# Design review: a nanobody against an Alteromonadaceae DUF2750 protein

The target is a DUF2750 domain-containing protein from Alteromonadaceae.

Target sequence: MTNKNDVIAQSDPQSRYLFFMQSAVDHQEIWILNDSDGCVMFNTDDEDCVPVWPSQEHAQAWAVDEWQDCEAKSIELKVWLERWTRGLEGDELAVVVFPNIEQEGYVMDPEELDAALRKKMNKQQSR

Starting nanobody, numbered sequentially like the target: QVQLQESGGGLVQAGGSLRLSCAAAGRTSSTYRMGWFRQAPGKEREFVGTMRSLSGKTYYADSVKGRFIISRDNAKNTVYLQMNSLKPEDTAVYYCAARKFFYDEPEPDYYWGQGTQVTVSS

Backbone model:
Amino acid sequence: MTNKNDVIAQSDPQSRYLFFMQSAVDHQEIWILNDSDGCVMFNTDDEDCVPVWPSQEHAQAWAVDEWQDCEAKSIELKVWLERWTRGLEGDELAVVVFPNIEQEGYVMDPEELDAALRKKMNKQQSR
Amino acid sequence: QVQLQESGGGLVQAGGSLRLSCAAAGRTSSTYRMGWFRQAPGKEREFVGTMRSLSGKTYYADSVKGRFIISRDNAKNTVYLQMNSLKPEDTAVYYCAARKFFYDEPEPDYYWGQGTQVTVSS
């Protein structure tokens, strides 16, 4: 346990989703957990999902047990929108946003997440 | 990193059957999707079939649908291709492949085996 003050990771799914969305746009990045063979996946809600996190620390906390050899990796938001959305869609994978310790979180199609991120970005830039 | 080793290729008469194996070795914590491809002399490598890593659902090329069956043995970390009702046009080098789910580069990310020859005599 690296941070006892991580209140957001222990919050409800909607709060984690909103935090993730703000963090991704503020820092222009999305975090995954990966090794040399690709990214980690969960099966949740009968979907094959790629988990995403708002920060290195949140993603790295998952590098335990069967994932102990994995490392958090940032993906530039631009690269996510240009390549990951289409790639995940083509492989029929969903995204689980900022899952809690029980692997629960909002499960979104890549297109839905893409649209939400673009909307958040446009709203911030218009101000 | 995953290393793939195919086996089970050989010469078989038309109408016969053959089972290919693909053993995966090496340590990995990420998920990948196993598949089979083949390359006949003078042709491009073509998709044969795939199995989703988590659900186990299978998909096949039309040319082999109903004749080829993909299965796995998780204890042995091995994927199989059961080939039935073989035809001379199935003659090819058969490759096992593992699709990596990583999209930072424009090229698809695969690990490939070295291939195993299947020859179907008429």

All structures and effects on binding described here come from computational prediction rather than measurement.

## The CDR3 aromatics and the target's acidic loops

The first mutant combines F101Y, F102W, Y103F and E105M in CDR3. Binder F101 pairs backbones with target C39 and rests against M41, D91 and L93, while binder F102 meets target K73 and W84. Binder Y103 lies against target W84, G87 and L88 and hydrogen-bonds to D91, and binder E105 grazes target R83. In the computational screen, the set is predicted to weaken binding sharply. No reliable bound arrangement emerges, and no single change can be blamed.

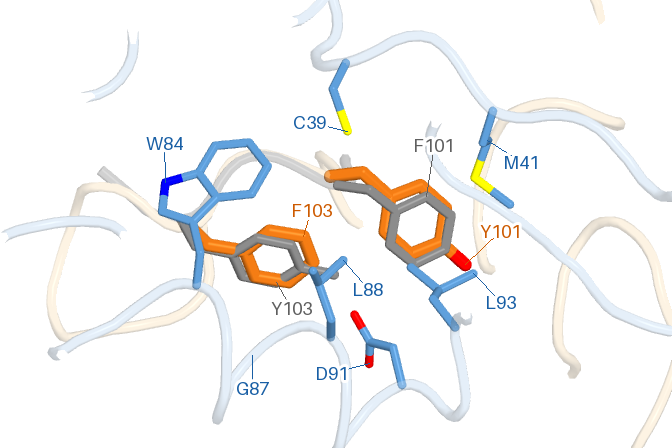
Y103F and F101Y, with old side chains in gray, new ones in orange and target residues, including M41, W84 and D91, in blue. In every panel, a dashed line is a polar contact in that particular model; the discussion ignores those that don't recur across predictions.

Next, the starting design takes R27K, R33K, R52E and S55A. Binder R33 bonds to the target's D91 backbone, binder R52 forms a salt bridge with target E92, and binder R27 and S55 skim target D37 and D48 respectively. Incorporating these changes is expected to leave affinity about the same, so they are dropped. The new lysines pair with target D69 and D91, and the alanine's backbone bonds to target D48. These gains may offset repulsion between binder E52 and target E92.

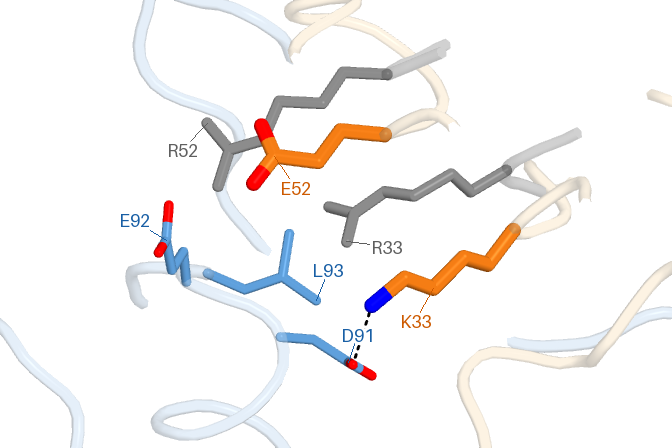
R52E and R33K with target D91, E92 and L93.

Y103Q alone replaces the ring that lies against target W84, G87, L88 and D91. Swap it in and the nanobody ends up a far weaker predicted binder, with no dependable placement. Glutamine can still hydrogen-bond, so the likely loss is the broad aromatic face against the target helix.

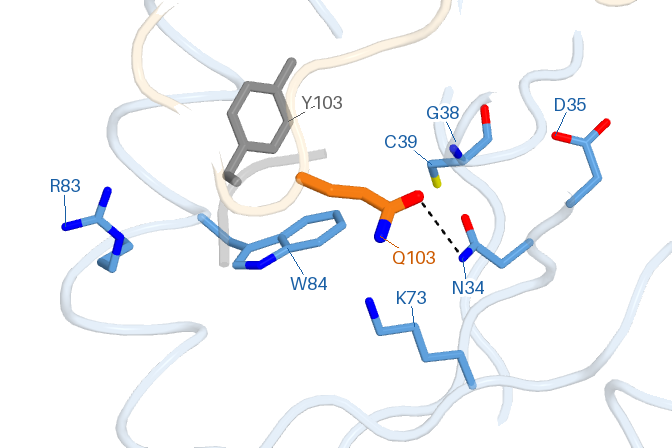
Y103Q with target residues including C39, K73, R83 and W84.

D109N neutralizes a CDR3 residue that has no consistent target contact. This mutant is modelled to bind more tightly and becomes the current lead. Binder N109 bonds to the target's D37 backbone, and binder T31 to the target's M41 backbone. Removing a negative charge probably eases the approach to an acidic loop.

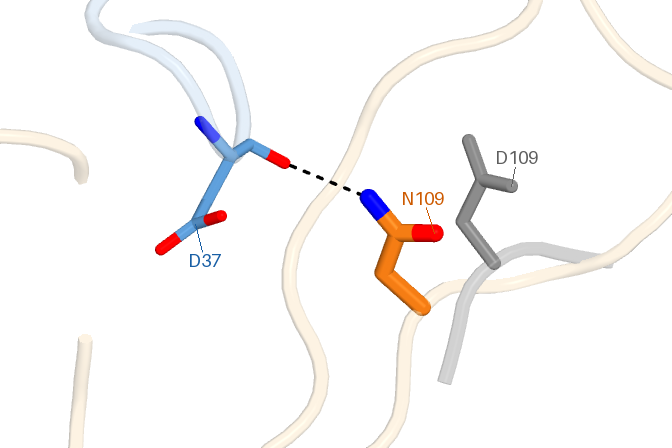
D109N with target D37.

## CDR2 and the patch around target K73 and W84

R52T, S53R, L54Y and F102N arrive together. Beforehand, binder R52 pairs with target E92, S53 brushes target D48, L54 covers target M41, F42, N43 and D48, and F102 contacts target G38, K73 and W84. The screen predicts stronger binding, and all four changes join the current lead.

Binder Y54 keeps the leucine's contacts, while R53 reaches target M41 and bonds through its backbone to target D48. Binder T52 and N102 make only light contact. Elsewhere, binder Y103 gains a bond to the target's G87 backbone, and CDR1 loses bonds to target D35 and E66. A better seated CDR2 is plausible, but the credit belongs to the set.

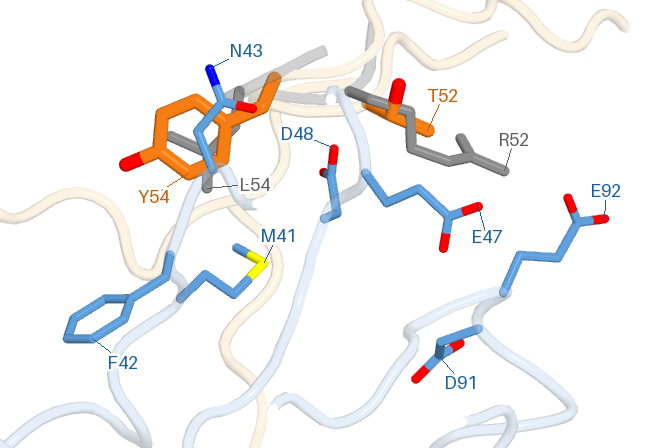
L54Y and R52T with target residues including M41, F42, N43, D48 and E92.

N102Y puts a ring where the asparagine lightly touches target K73 and W84. Incorporating it is predicted to reduce affinity greatly. The tyrosine contacts both residues and bonds to target K73, but binder R53 and Y103 lose their respective bonds to target D48 and G87. Fitting the ring may unsettle contacts elsewhere.

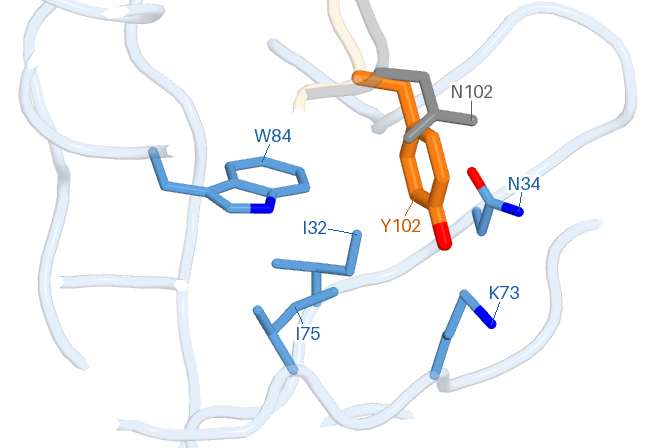
N102Y with target residues including K73 and W84.

The next mutant carries S30M, S55R, K57R and D104G. Binder S30 skims target M41 and W67, the S55 backbone bonds to target D48, and K57 has no stable partner. Binder D104 forms a salt bridge with target K73 and a hydrogen bond with target W84. With these swapped in, the nanobody ends up a much weaker predicted binder, without a reliable docking position. Losing the aspartate's bonds could contribute, though that change is not isolated.

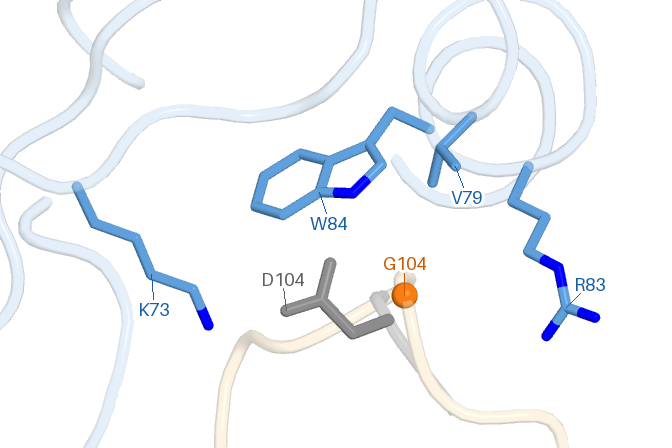
D104G with target K73, V79, R83 and W84.

Y54R places a positive charge where tyrosine covers target M41, F42, N43 and D48. The mutant is modelled to bind more loosely. The binder shifts, with the arginine forming a salt bridge to target D48 and contacting E92. Charge pairing apparently does not repay the lost packing along target M41 to N43.

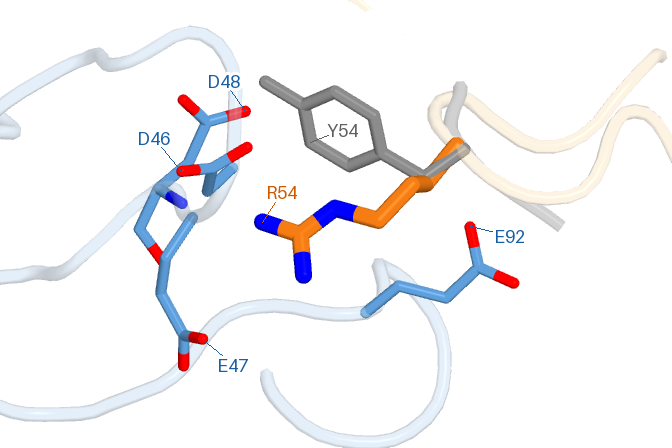
Y54R with target D46, E47, D48 and E92, the old binder overlaid on the new pose.

S30P, Y54V, Y59L and Y103W span all three binding loops. Binder S30 grazes target M41 and W67, Y54 covers the target's M41 to N43 stretch, Y59 bonds to target E92, and Y103 lies on the target helix. The screen predicts much weaker binding. The tryptophan adds target L93 but loses the G87 bond, and the proline rests on target W67. The valine gives up target F42 and D48, and the leucine leaves target E92. These CDR2 losses may outweigh the added packing.

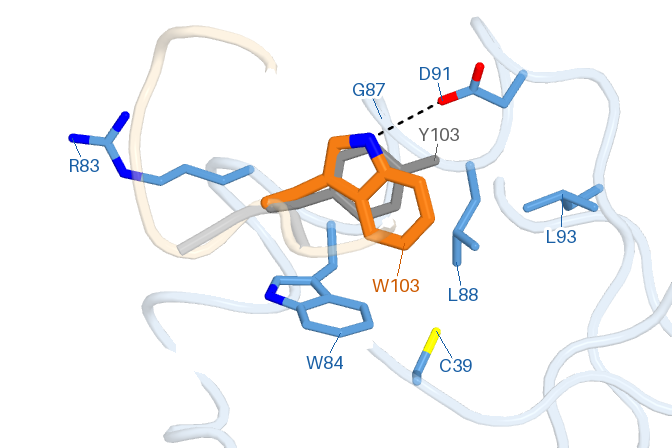
Y103W with target residues including W84, G87, L88, D91 and L93.

N102G removes the side chain that brushes target K73 and W84. Incorporating it is expected to cut affinity steeply. Glycine only grazes target W84, and although some contacts form elsewhere, binder R27, Y32 and R53 lose polar links to target D69, D37 and D48 respectively. Added flexibility may disturb CDR3. Since tyrosine also fares poorly, asparagine perhaps suits the loop's shape.

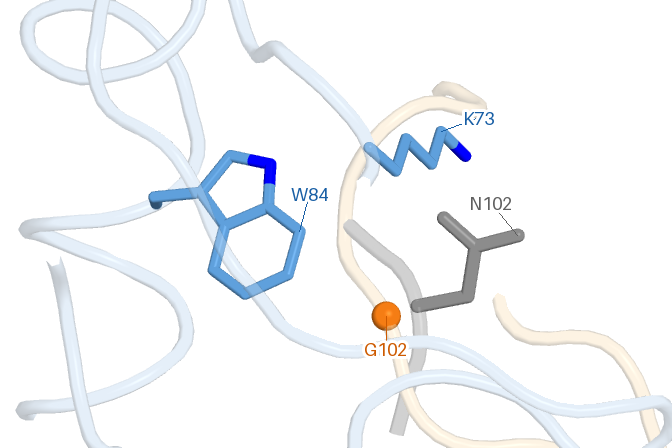
N102G with target K73 and W84.

## The target loop from D35 to V40

K100L changes a CDR3 residue that leans on target D37. Swap it in and the nanobody ends up a stronger predicted binder, making this the current lead. Leucine keeps that contact, while binder R27 and Y32 lose theirs with target D69 and D37. The lysine has no salt bridge to give up, but the contacts do not explain the gain.

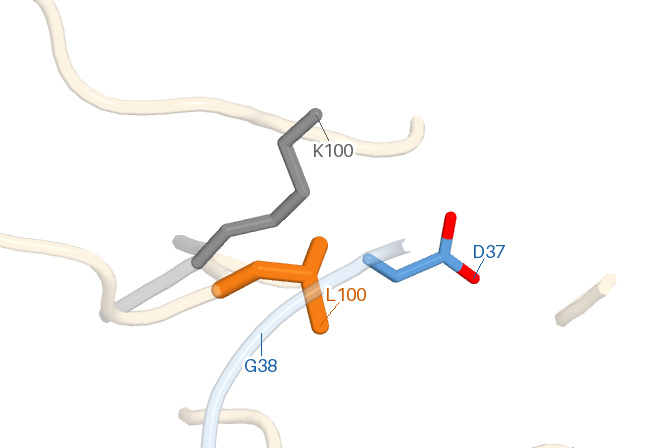
K100L with target D37 and G38.

S30D adds a negative charge where the binder's serine skims target C39 and V40. This mutant is modelled to bind far more loosely, with no trustworthy placement. Repulsion from nearby target D35 and D37 is a reasonable inference.

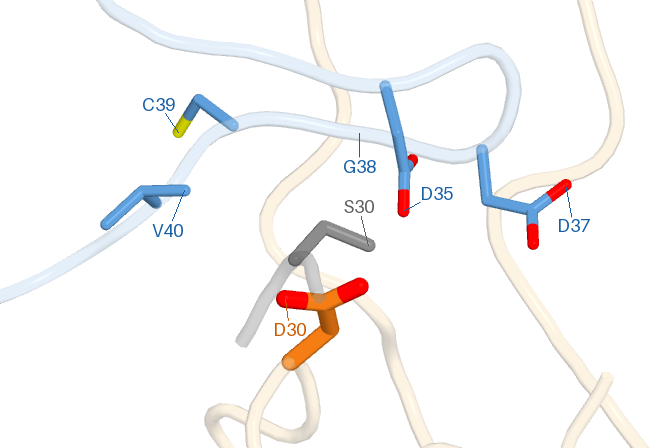
S30D overlaid on the earlier design's pose, with target D35, D37, G38, C39 and V40.

## The surfaces around target M41

Y54S trims the ring covering target M41, F42, N43 and D48. In the screen, it is predicted to weaken binding greatly. Serine hydrogen-bonds to target D48 and the E47 backbone but no longer reaches M41 or F42, and binder S55 loses its bonds to target D48. As with arginine, polar contacts seem a poor substitute for packing here.

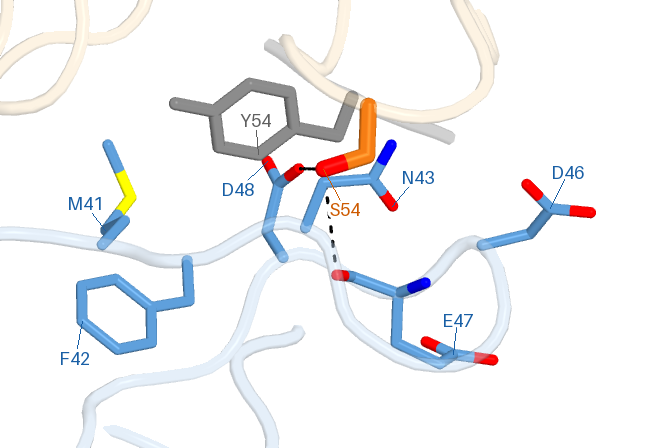
Y54S with target M41, F42, N43, D46, E47 and D48.

S29Y, S30A, T52K and R53W follow. Binder S29 lightly touches target D35, S30 target C39 and V40, and T52 target D48, to which the binder's R53 backbone also bonds. Incorporating the set is predicted to reduce affinity. The tyrosine meets target E66, the alanine pairs backbones with target M41, the lysine bridges to target E47 and E92, and the tryptophan keeps the backbone bond. However, binder S55 and Y103 lose their bonds to target D48 and G87, which may matter more.

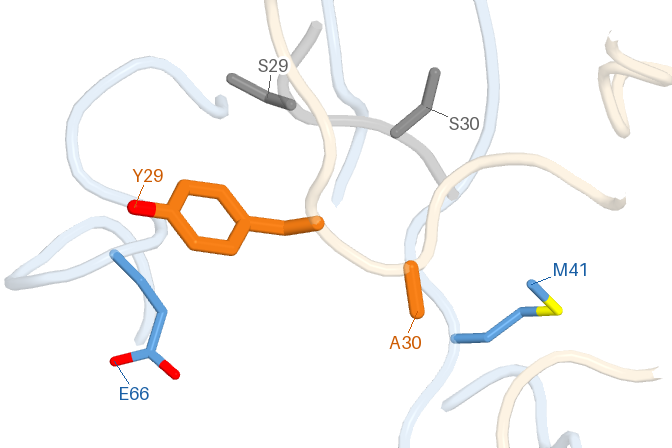
S30A and S29Y with target M41 and E66, the old binder overlaid on the new pose.

Another mutant joins Y54S to S55K, R99K and F101L. In the current lead, Y54 and S55 engage the target around D48, R99 pairs with target D91, and F101 contacts target C39, M41, D91 and L93. With these swapped in, the nanobody ends up a far weaker predicted binder. Binder K99 keeps the salt bridge, but S54 loses target M41 and F42, K55 loses target D48, and L101 loses target D91. Y54S is costly alone, so the others' share is unclear.

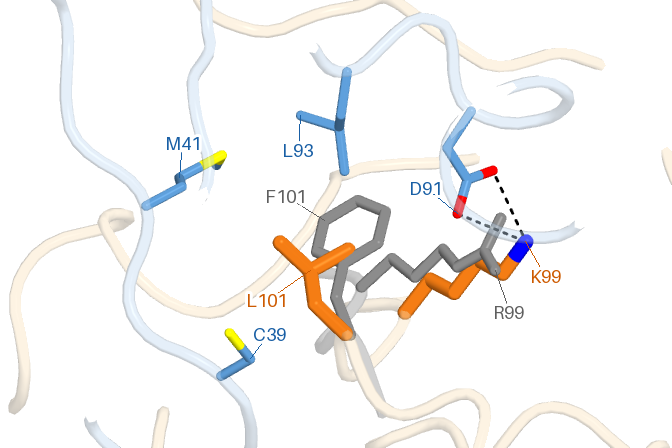
F101L and R99K with target C39, M41, D91 and L93.

F101L by itself replaces the ring resting on target M41, D91 and L93. The mutant is modelled to bind much more loosely. Leucine keeps the backbone pairing with target C39 and still touches M41 and L93, but it misses D91. Binder R53 and Y103 also lose their bonds to target D48 and G87. The larger, flatter ring probably fills this site better.

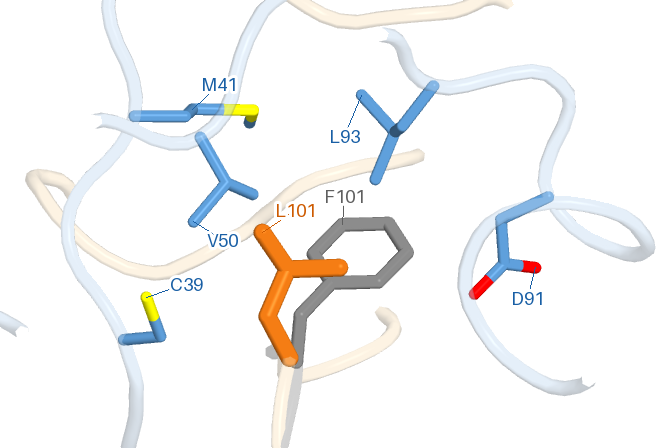
F101L with target C39, M41, V50, D91 and L93.

## The whole interface

The best design carries R52T, S53R, L54Y, K100L, F102N and D109N, and is predicted to bind far more strongly than the start.

Final sequence: QVQLQESGGGLVQAGGSLRLSCAAAGRTSSTYRMGWFRQAPGKEREFVGTMTRYSGKTYYADSVKGRFIISRDNAKNTVYLQMNSLKPEDTAVYYCAARLFNYDEPEPNYYWGQGTQVTVSS

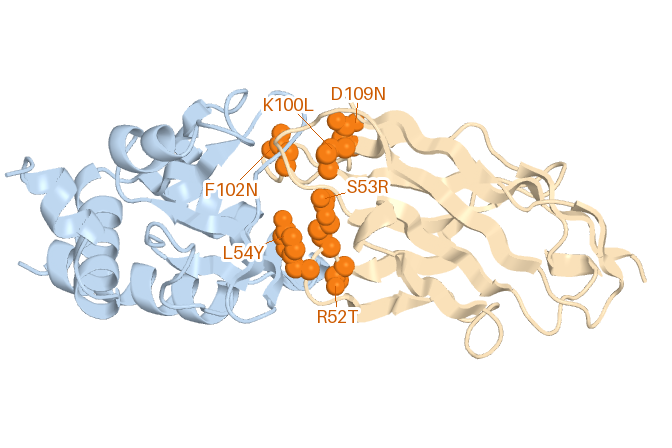
The final complex, with the target pale blue, the binder pale orange and side chains that differ from the start as orange spheres.

The predictions favor aromatic side chains at three binder positions: Y54 across target M41 to N43, F101 against target M41, D91 and L93, and Y103 on the target helix from W84 to D91. Polar contacts surround them, though these are not tested singly. Binder R53 and S55 bond to target D48, R33 and R99 to target D91, D104 to target K73 and W84, and Y111 to target D37.

Near target D37, the predictions prefer neutral residues, with leucine at binder position 100 and asparagine at 109. They also favor asparagine over tyrosine or glycine at 102, despite its slight contact. They argue against a negative charge at binder position 30, and against trading the aromatic anchors for smaller or more polar side chains, even when new hydrogen bonds or salt bridges appear.